The target is a DUF218 domain-containing protein from Cruoricaptor ignavus.

Target sequence: MKNFILKSALFALLIFATLNCRGGIPDEQSETDKETLIILGFPANADGTPSVLMKYRLDKALKIYNPEKTVAIITTGGAVQNKFEEAVVMKNYLVQKGIPAEKIFAETSAKSTFGNAHYSSKIIKKKNLPNPVIVTSEEHRERAAWTFSLFLENFRMAN

Starting nanobody, numbered sequentially rather than by an antibody scheme: QVQLVESGGGLVQAGGSLRLSCAASGYTSRIVMMGWFRQAPGKEREGVAAMFLIDGITLYADSVKGRFTISRDKGKNTVYLQMDSLKPEDTATYYCAAVLRPSPNSVRRQWGQGTQVTVSS

Computed backbone of the complex, before any changes:
């Protein structure tokens, strides 16, 4: 009789624990895991194809891209070193890799990293885009992080 | 914590000049970047200029390149914005900002209280 009562109480506690754990946590974490990629521009080749460093940043973004988590991509950079708008060249590359064009916003007003941060932050705020992730090259990463800290309160740098 | 105090605002005629100052105090050794923002009535705050403090490299908004110059006093925690060839469109409240190295209890960005610049036609 004594052992039977103790086992019954332990069984009821396990049932309540499993029901509570399964009830709501994964859905809330799923909604907070949505991300926006911001890919910093770099000059295109003179023929309008992605340059080596531009392609490096784009391929880094493709490694991060997840169709269920990535709700938007901002490509940012105008025509600086040549007539080709960097954000447009980058967008076309991503579309060719299979990313839906409607997820990609080409920001073409920026002519510097300061402009990249300024104009992409305006898009983030206007469209209420979640959890920005900044994608750039390794040697530029720290300065980009500091520059974006002037414009965005919350973001992370891509690894 | 870091405190930022702007000064040097005022009324000026179009084509004129002003020099803004931003004095930083407190835990200033953590500041890695300082910059200037502005906000006109009914508009969003926009970036104007910034400087990386370690090497003095400067960044500018396109609308102010060639007219505005950010600089600093060596050995002091003060940055300046020299504003030349002023236009009525430059009328705004100008804010200093600082970017700090992260720590558990530190904010990433600090703002000053602002100084008014008014450019008359």
């Amino acid at each position: 009789m004594k052992n039977f009562i103790l086992k019954s109480a332990l069984f009821a506690l396990l049932i309540f624990a499993t029901l509570n754990c399964r009830g709501g946590i994964p859905d809330e974490q799923s909604e907070t895991d949505k991300e926006t990629l911001i890919i910093l521009g770099f000059p295109a080749n003179a023929d309008g194809t992605p340059s080596v460093l531009m392609k490096y940043r784009l391929d880094k973004a493709l490694k991060i891209y997840n169709p269920e988590k990535t709700v938007a991509i901002i490509t940012t950079g105008g025509a600086v070193q040549n007539k080709f708008e960097e954000a447009v060249v980058m967008k076309n590359y991503l579309v060719q890799k299979g990313i839906p064009a409607e997820k990609i916003f080409a920001e073409t007003s920026a002519k510097s990293t300061f402009g990249n941060a300024h104009y992409s932050s305006k898009i983030i705020k206007k469209k209420n885009l979640p959890n920005p992730v900044i994608v750039t090259s390794e040697e530029h990463r720290e300065r980009a992080a500091w520059t974006f800290s002037l414009f965005l309160e919350n973001f992370r740098m891509a690894n | 914590q870091v405190q930022l105090v702007e000064s040097g605002g005022g009324l000026v005629q179009a084509g004129g000049s002003l020099r803004l100052s931003c004095a930083a105090s407190g835990y200033t050794s953590r500041i890695v970047m300082m910059g200037w923002f502005r906000q006109a009535p009914g508009k969003e705050r926009e970036g104007v200029a910034a400087m990386f403090l370690i090497d003095g490299i400067t960044l500018y908004a396109d609308s102010v390149k060639g007219r505005f110059t950010i600089s600093r006093d060596k050995g002091k925690n003060t940055v300046y914005l020299q504003m030349d060839s002023l236009k009525p469109e430059d009328t705004a409240t100008y804010y200093c900002a600082a970017v700090l190295r992260p720590s558990p209890n530190s904010v990433r960005r600090q703002w000053g209280q602002g100084t008014q610049v008014t450019v008359s036609s």

Every structure and binding outcome here was predicted by computation, and none was measured.

## Variant 1: positions 52 and 57

Two CDR2 mutations, F to Y at position 52 and I to E at position 57, left computed binding about the same. Y52 kept the ring's packing against target R143 and W146 and added a hydrogen bond to T147. E57 formed a salt bridge with target R143, which isoleucine had only grazed, while binder V99 lost its contact with target S149. The new polar contacts brought no net gain, and the starting design remained the running best.

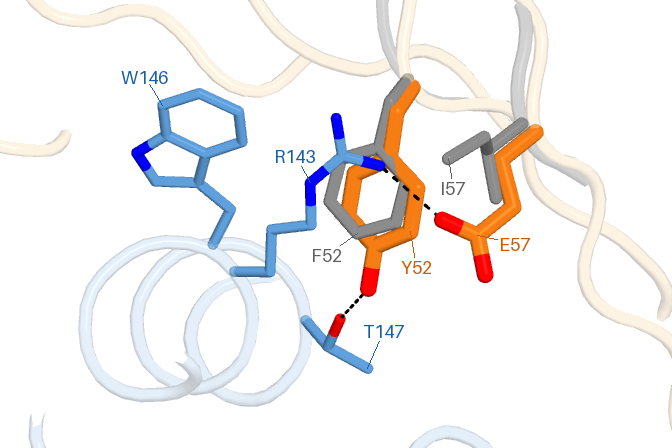
F to Y at position 52 and I to E at position 57, with old side chains gray, new ones orange and target R143, W146 and T147 blue. In every panel, a dashed line is a polar contact in that particular model; the description keeps to bonds found in a majority of the models.

## Variant 2: positions 99 and 109

With V to I at position 99 and R to H at position 109, both in CDR3, computed binding went down sharply. I99 held target S149 and L150 but lost W146. H109 made new hydrogen bonds, yet gave up arginine's salt bridge to target E153. Histidine is mostly neutral, so the missing charge may have mattered, though neither mutation was tested alone.

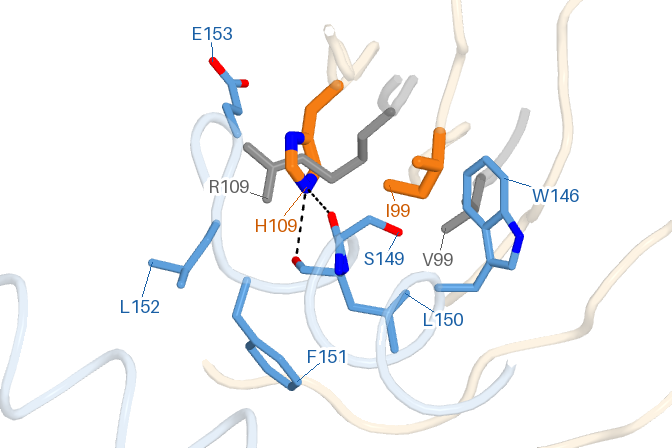
R to H at position 109 and V to I at position 99, with target W146, S149, L150 and E153.

## Variant 3: positions 59 and 99

Changing L to R at position 59 in CDR2 and V to A at position 99 in CDR3 was predicted to destabilize the complex. Leucine had rested on target F114, and valine on W146, S149 and L150, whereas their replacements hardly reached the surface. The nanobody shifted, bringing its R101 near the like charge of target R141. Weaker hydrophobic packing probably let it slide.

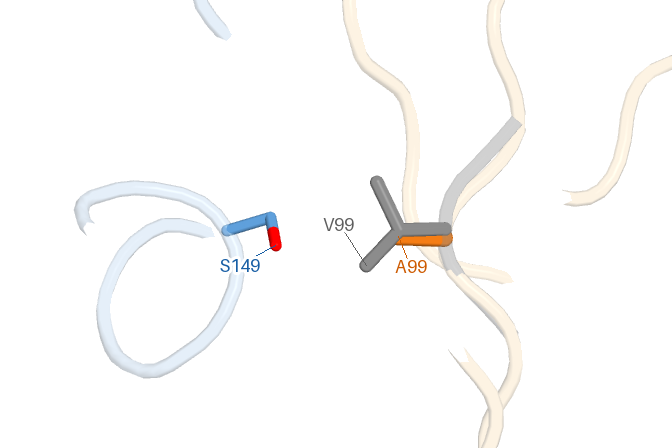
V to A at position 99 beside target S149, with the old binder laid onto the new pose.

## Variant 4: positions 33 and 99

M to E at position 33 in CDR1, with V to W at position 99 in CDR3, made the nanobody far less likely to bind, by the model. No reliable placement emerged. Both original residues had lain against target W146 and L150, where a buried carboxylate or a bulky indole could plausibly be hard to accommodate.

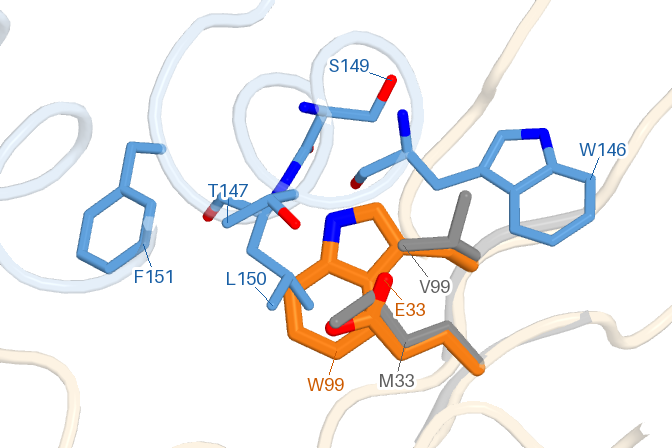
V to W at position 99 and M to E at position 33, laid onto the earlier pose near target W146, T147 and L150.

## Variant 5: positions 33 and 99

M to V at position 33 and V to T at position 99 were together predicted to be highly damaging. The model could not settle on a binding orientation. Threonine is shaped like valine but would bring a hydroxyl to the hydrophobic patch at target W146 and L150, a possible cost that could not be separated from the other mutation.

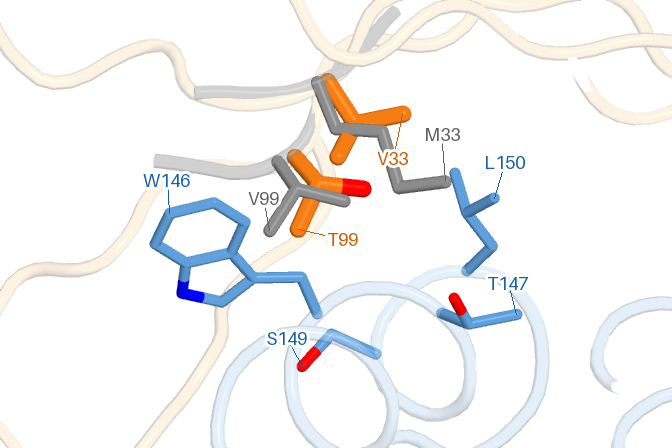
V to T at position 99 and M to V at position 33, laid onto the earlier pose near target W146, S149 and L150.

## Variant 6: positions 32, 52, 97 and 109

This variant combined V to T at position 32, F to M at position 52, A to P at position 97 and R to S at position 109, and computed binding fell steeply. With all three CDRs altered, the docking was too uncertain to read. Serine could not have kept the salt bridge to target E153, and the packing of binder V32 and F52 on target W146 may also have suffered.

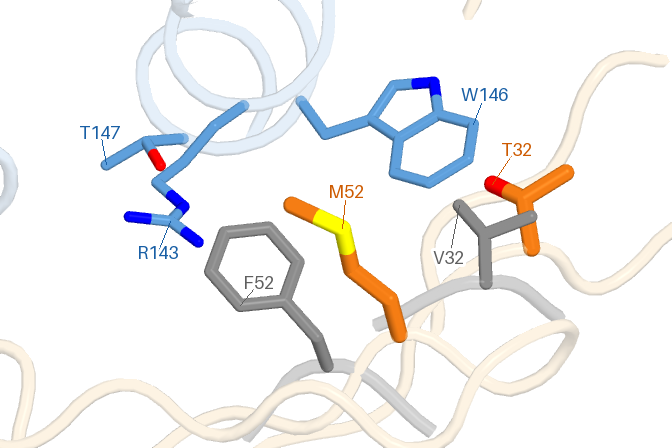
F to M at position 52 and V to T at position 32, with target R143, W146 and T147.

## Variant 7: positions 33, 52, 59 and 108

M to Y at position 33, F to E at position 52, L to V at position 59 and R to L at position 108 were predicted to destabilize the complex severely. The original residues, spread over the three CDRs, had covered much of the site, including target F114, W146, L150 and F155. No trustworthy arrangement remained to show which change mattered.

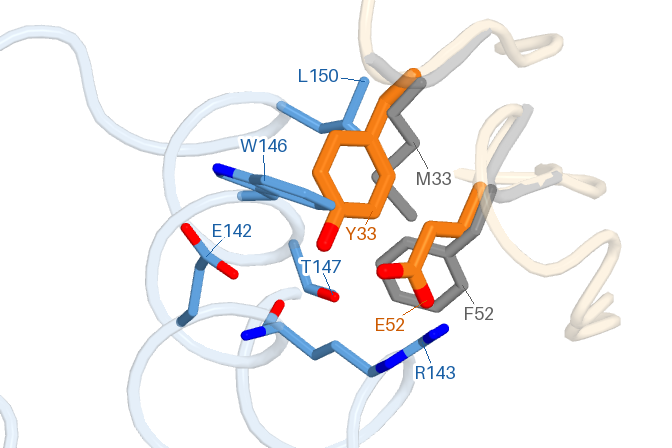
M to Y at position 33 and F to E at position 52, laid onto the earlier pose near target R143, W146 and L150.

## Variant 8: positions 52, 57, 102 and 107

With F to Y at position 52, I to E at position 57, P to V at position 102 and V to Y at position 107, computed binding went up. The CDR2 pair again added a hydrogen bond to target T147 and a salt bridge to R143. In CDR3, position 102 made no lasting contact before or after. Y107, unlike the valine it replaced, lay against target A145 and W146 and hydrogen-bonded to W146, while binder V99 lost its hold on that tryptophan.

Since the CDR2 pair alone had been neutral, the gain apparently needed the CDR3 changes, most plausibly the new ring. This became the running best, with all four mutations carried forward.

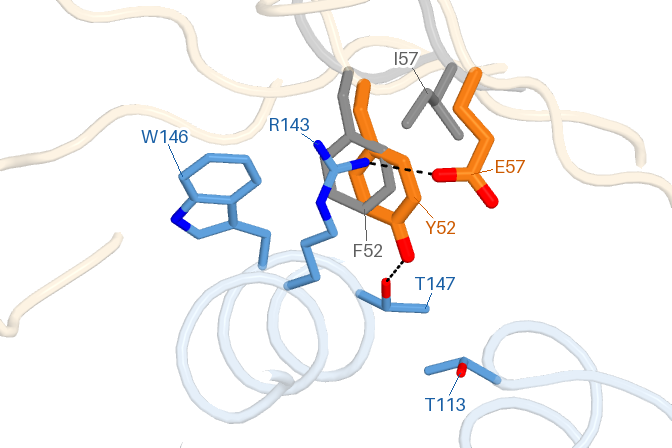
F to Y at position 52 and I to E at position 57, with target T113, R143, W146 and T147.

## Variant 9: positions 29, 33, 58 and 107

S to G at position 29, M to A at position 33, T to A at position 58 and Y to F at position 107 were predicted to be tolerated, leaving the running best unchanged. Positions 29 in CDR1 and 58 in CDR2 stayed off the interface. A33 surrendered most of methionine's packing, and F107 kept its ring on target A145 and W146 without the hydrogen bond. Binder Y52 gained a hydrogen bond to the backbone of target R143. Neither the methionine nor the hydroxyl at 107 seemed essential in this setting.

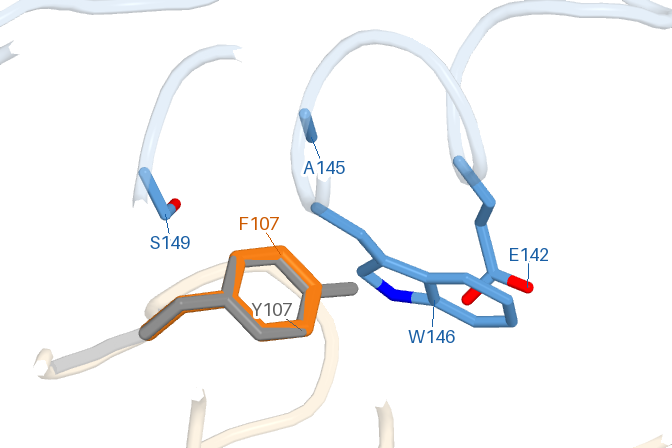
Y to F at position 107, with target E142, A145, W146 and S149.

## Variant 10: positions 55 and 107

D to H at position 55 in CDR2, with Y to F at position 107, left the nanobody less likely to bind, by the model. H55 lost aspartate's salt bridge to target R143, and F107 again packed without a hydrogen bond. Because F107 had been tolerated in the previous variant, the lost salt bridge was the likelier cause.

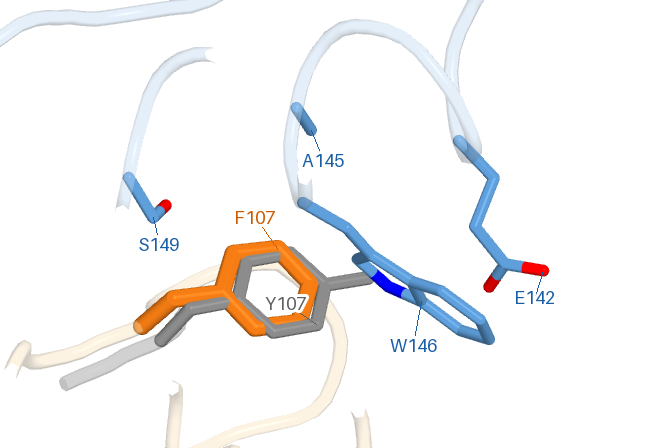
Y to F at position 107, beside target A145 and W146.

## Variant 11: positions 52, 54, 55 and 105

Y to P at position 52, I to L at position 54, D to S at position 55 and N to D at position 105 were predicted to be damaging. In CDR2, P52 retained only target W146, L54 came away from that tryptophan, and S55 lost the salt bridge to R143. In CDR3, D105 turned a glancing contact with target R141 into a salt bridge, apparently too little to compensate.

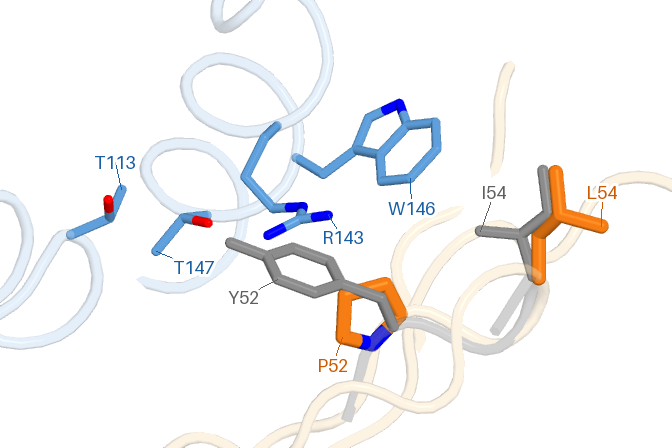
Y to P at position 52 and I to L at position 54, with target R143, W146 and T147.

## Variant 12: positions 52 and 59

After Y to L at position 52 and L to M at position 59, both in CDR2, computed binding went down. L52 still touched target R143 and W146 but lost the hydrogen bond to T147, and M59 stayed on target F114. A salt bridge from framework E44 to target K125 also disappeared. Phenylalanine had served at 52 without a hydroxyl, so losing the flat ring may have mattered more than losing the hydrogen bond.

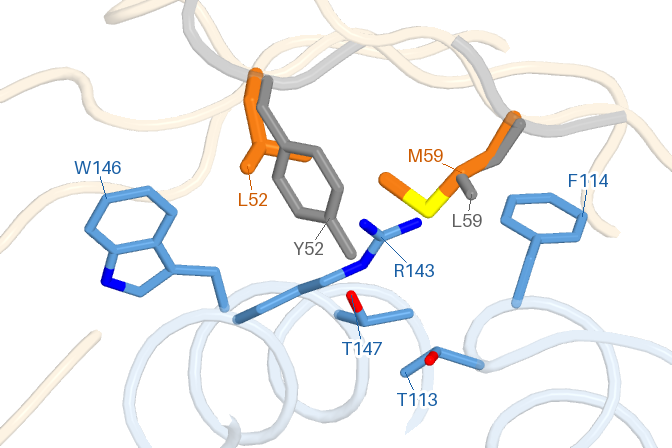
Y to L at position 52 and L to M at position 59, with target F114, R143, W146 and T147.

## Variant 13: positions 97 and 105

Two CDR3 mutations, A to T at position 97 and N to Q at position 105, were predicted to destabilize the complex. Before and after, these positions merely brushed target L150 and R141, respectively, so their own contacts did not explain the result. Elsewhere, binder M33 lost target T147, and binder E44 lost its salt bridge to K125.

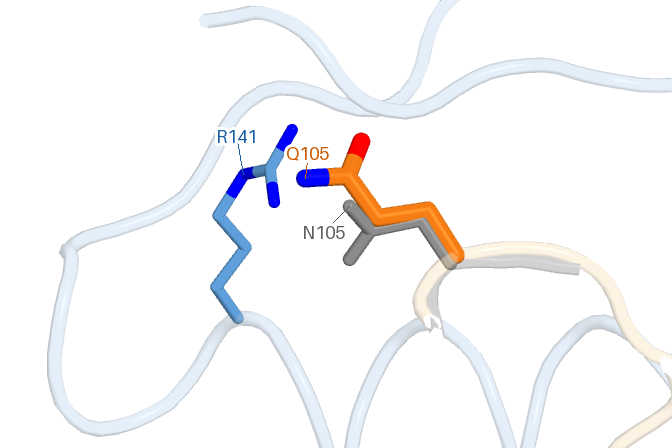
N to Q at position 105, beside target R141.

## Variant 14: positions 32 and 33

V to I at position 32 and M to S at position 33, neighbours in CDR1, sent computed binding far down. Both new side chains only skimmed target W146, and the nanobody moved. Its F37, A50 and Y52 lost their packing on target F151, F114 and R143, respectively. New hydrogen bonds from binder N105 and R109 seemed a poor substitute for that close fit.

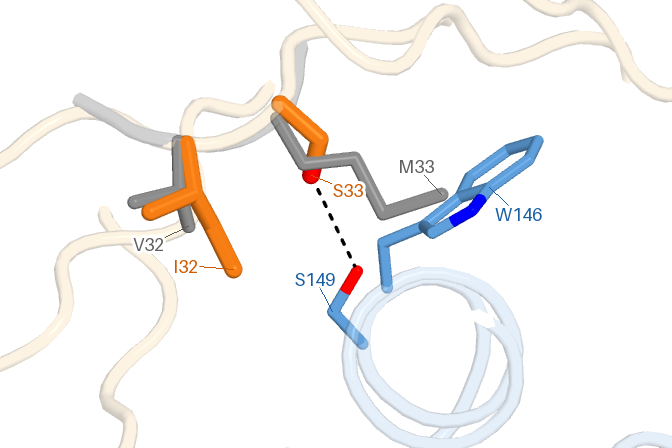
M to S at position 33 and V to I at position 32 near target W146 and S149, with the old binder laid onto the new pose.

## Variant 15: positions 50, 59, 101 and 107

With A to G at position 50, L to I at position 59, R to Y at position 101 and Y to I at position 107, the nanobody was much less likely to bind, by the model. In CDR2, I59 stayed on target F114, but G50 nearly lost it. In CDR3, Y101 gave up a salt bridge to target E142, and I107 kept A145 but lost W146. These separate losses probably added up.

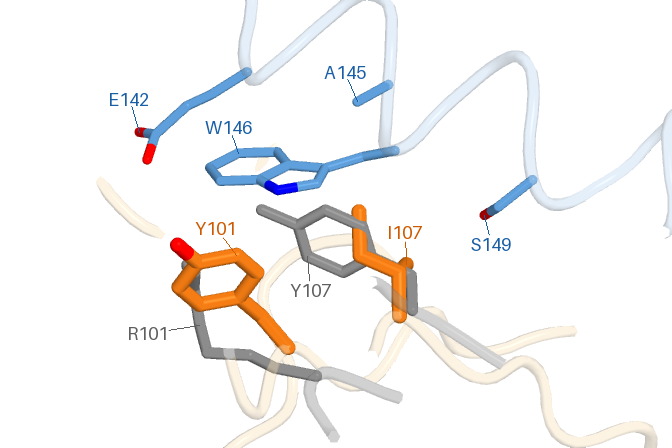
Y to I at position 107 and R to Y at position 101, with target E142, A145 and W146.

## Variant 16: positions 33, 52, 55 and 109

M to L at position 33, Y to F at position 52, D to P at position 55 and R to E at position 109 were predicted to be very damaging. The model found no dependable binding mode. The first two mutations were conservative, so the charges were the stronger suspects: P55 could not pair with target R143, and E109 would face the like charge of target E153.

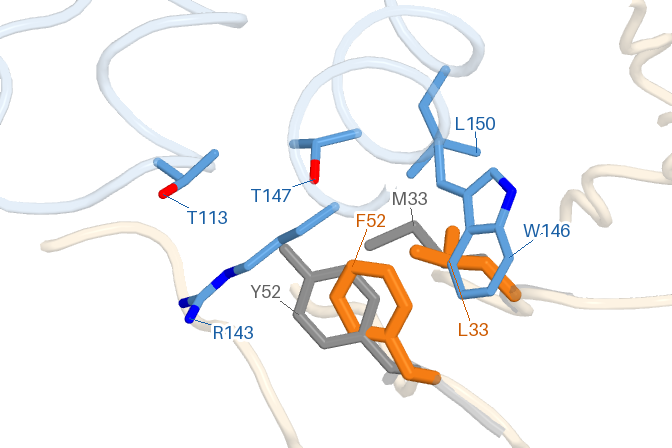
Y to F at position 52 and M to L at position 33, with target R143, W146, T147 and L150.

## Variant 17: positions 33 and 58

M to I at position 33 in CDR1 and T to A at position 58 in CDR2 were predicted to be advantageous, and both entered the running best. I33 kept methionine's packing on target W146 and L150 but dropped T147, while position 58 remained out of steady contact. No added contact explained the gain. The less flexible isoleucine may fit this hydrophobic patch at a lower entropic cost, although an indirect effect of A58 could not be excluded.

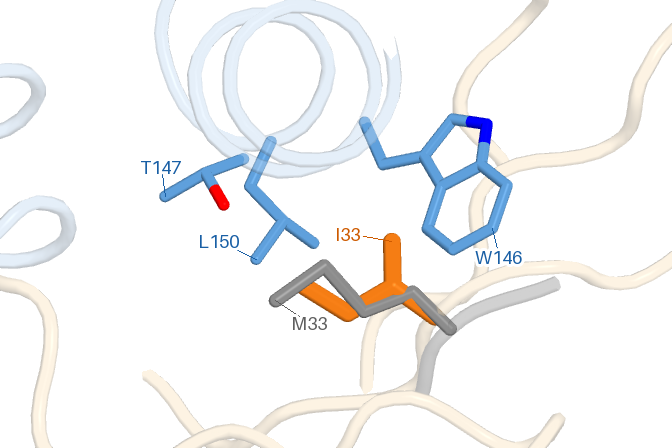
M to I at position 33, with target W146, T147 and L150.

## Variant 18: positions 52 and 109

Y to Q at position 52 in CDR2 and R to Q at position 109 in CDR3 lowered computed binding greatly. Q52 kept target W146 but lost R143 and T147. Q109 still lay on target L150, but its hydrogen bond moved to the backbone of S149 and the salt bridge to E153 vanished. Glutamine apparently could not stand in for the ring, the charge or both.

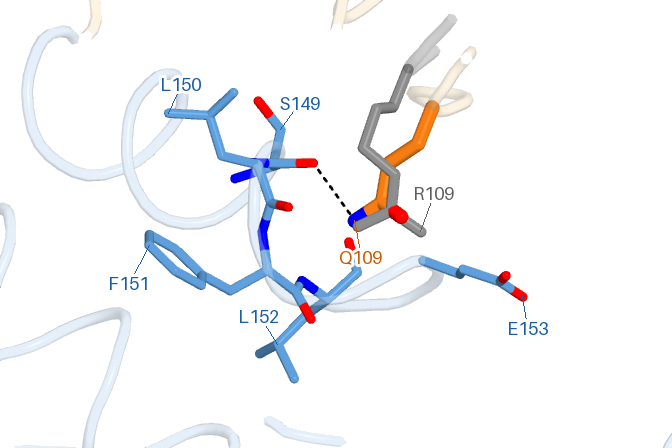
R to Q at position 109, with target S149, L150 and E153.

## The resulting design

The best design overall was variant 17, more likely to bind than the start, by the model. It carried I33, Y52, E57, A58, V102 and Y107, and its interface was predicted with confidence.

Final sequence: QVQLVESGGGLVQAGGSLRLSCAASGYTSRIVIMGWFRQAPGKEREGVAAMYLIDGEALYADSVKGRFTISRDKGKNTVYLQMDSLKPEDTATYYCAAVLRVSPNSYRRQWGQGTQVTVSS

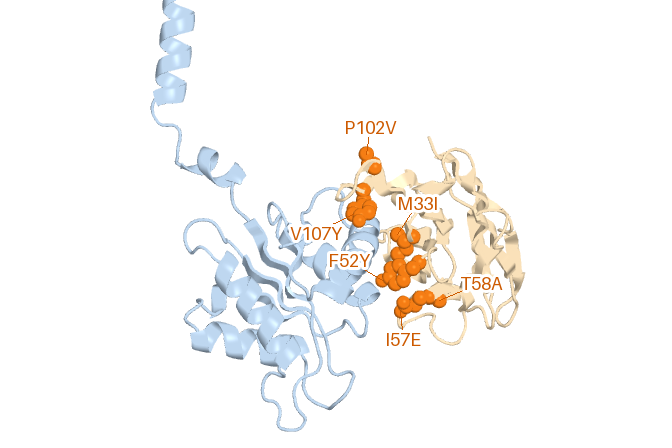
The whole final complex, with the target pale blue, the binder pale orange and side chains that differ from the start as orange spheres.

## What this target wants

The predictions favored a hydrophobic centre over target W146 and L150, supplied by binder V32, I33, F37, I54 and V99, with A50 and L59 covering target F114. Position 33 had some latitude, since alanine was tolerated in one combination. Aromatic rings at binder positions 52 and 107 both met W146, and seemed to matter more than their hydroxyls.

Around that centre, the model favored complementary charges: binder D55 against target R143, R101 against E142, and R109 against E153. Binder E57 also paired with R143, without a clear benefit of its own. Every variant that replaced R109 was predicted to bind far worse, although each carried other mutations too.

The predictions argued against removing the charges at 55, 101 and 109, losing either ring, putting polar residues at 32 or 33, or replacing V99, with the caution that these lessons came from combined mutations. Extra hydrogen bonds or salt bridges at the rim did not rescue computed binding once the central packing had loosened.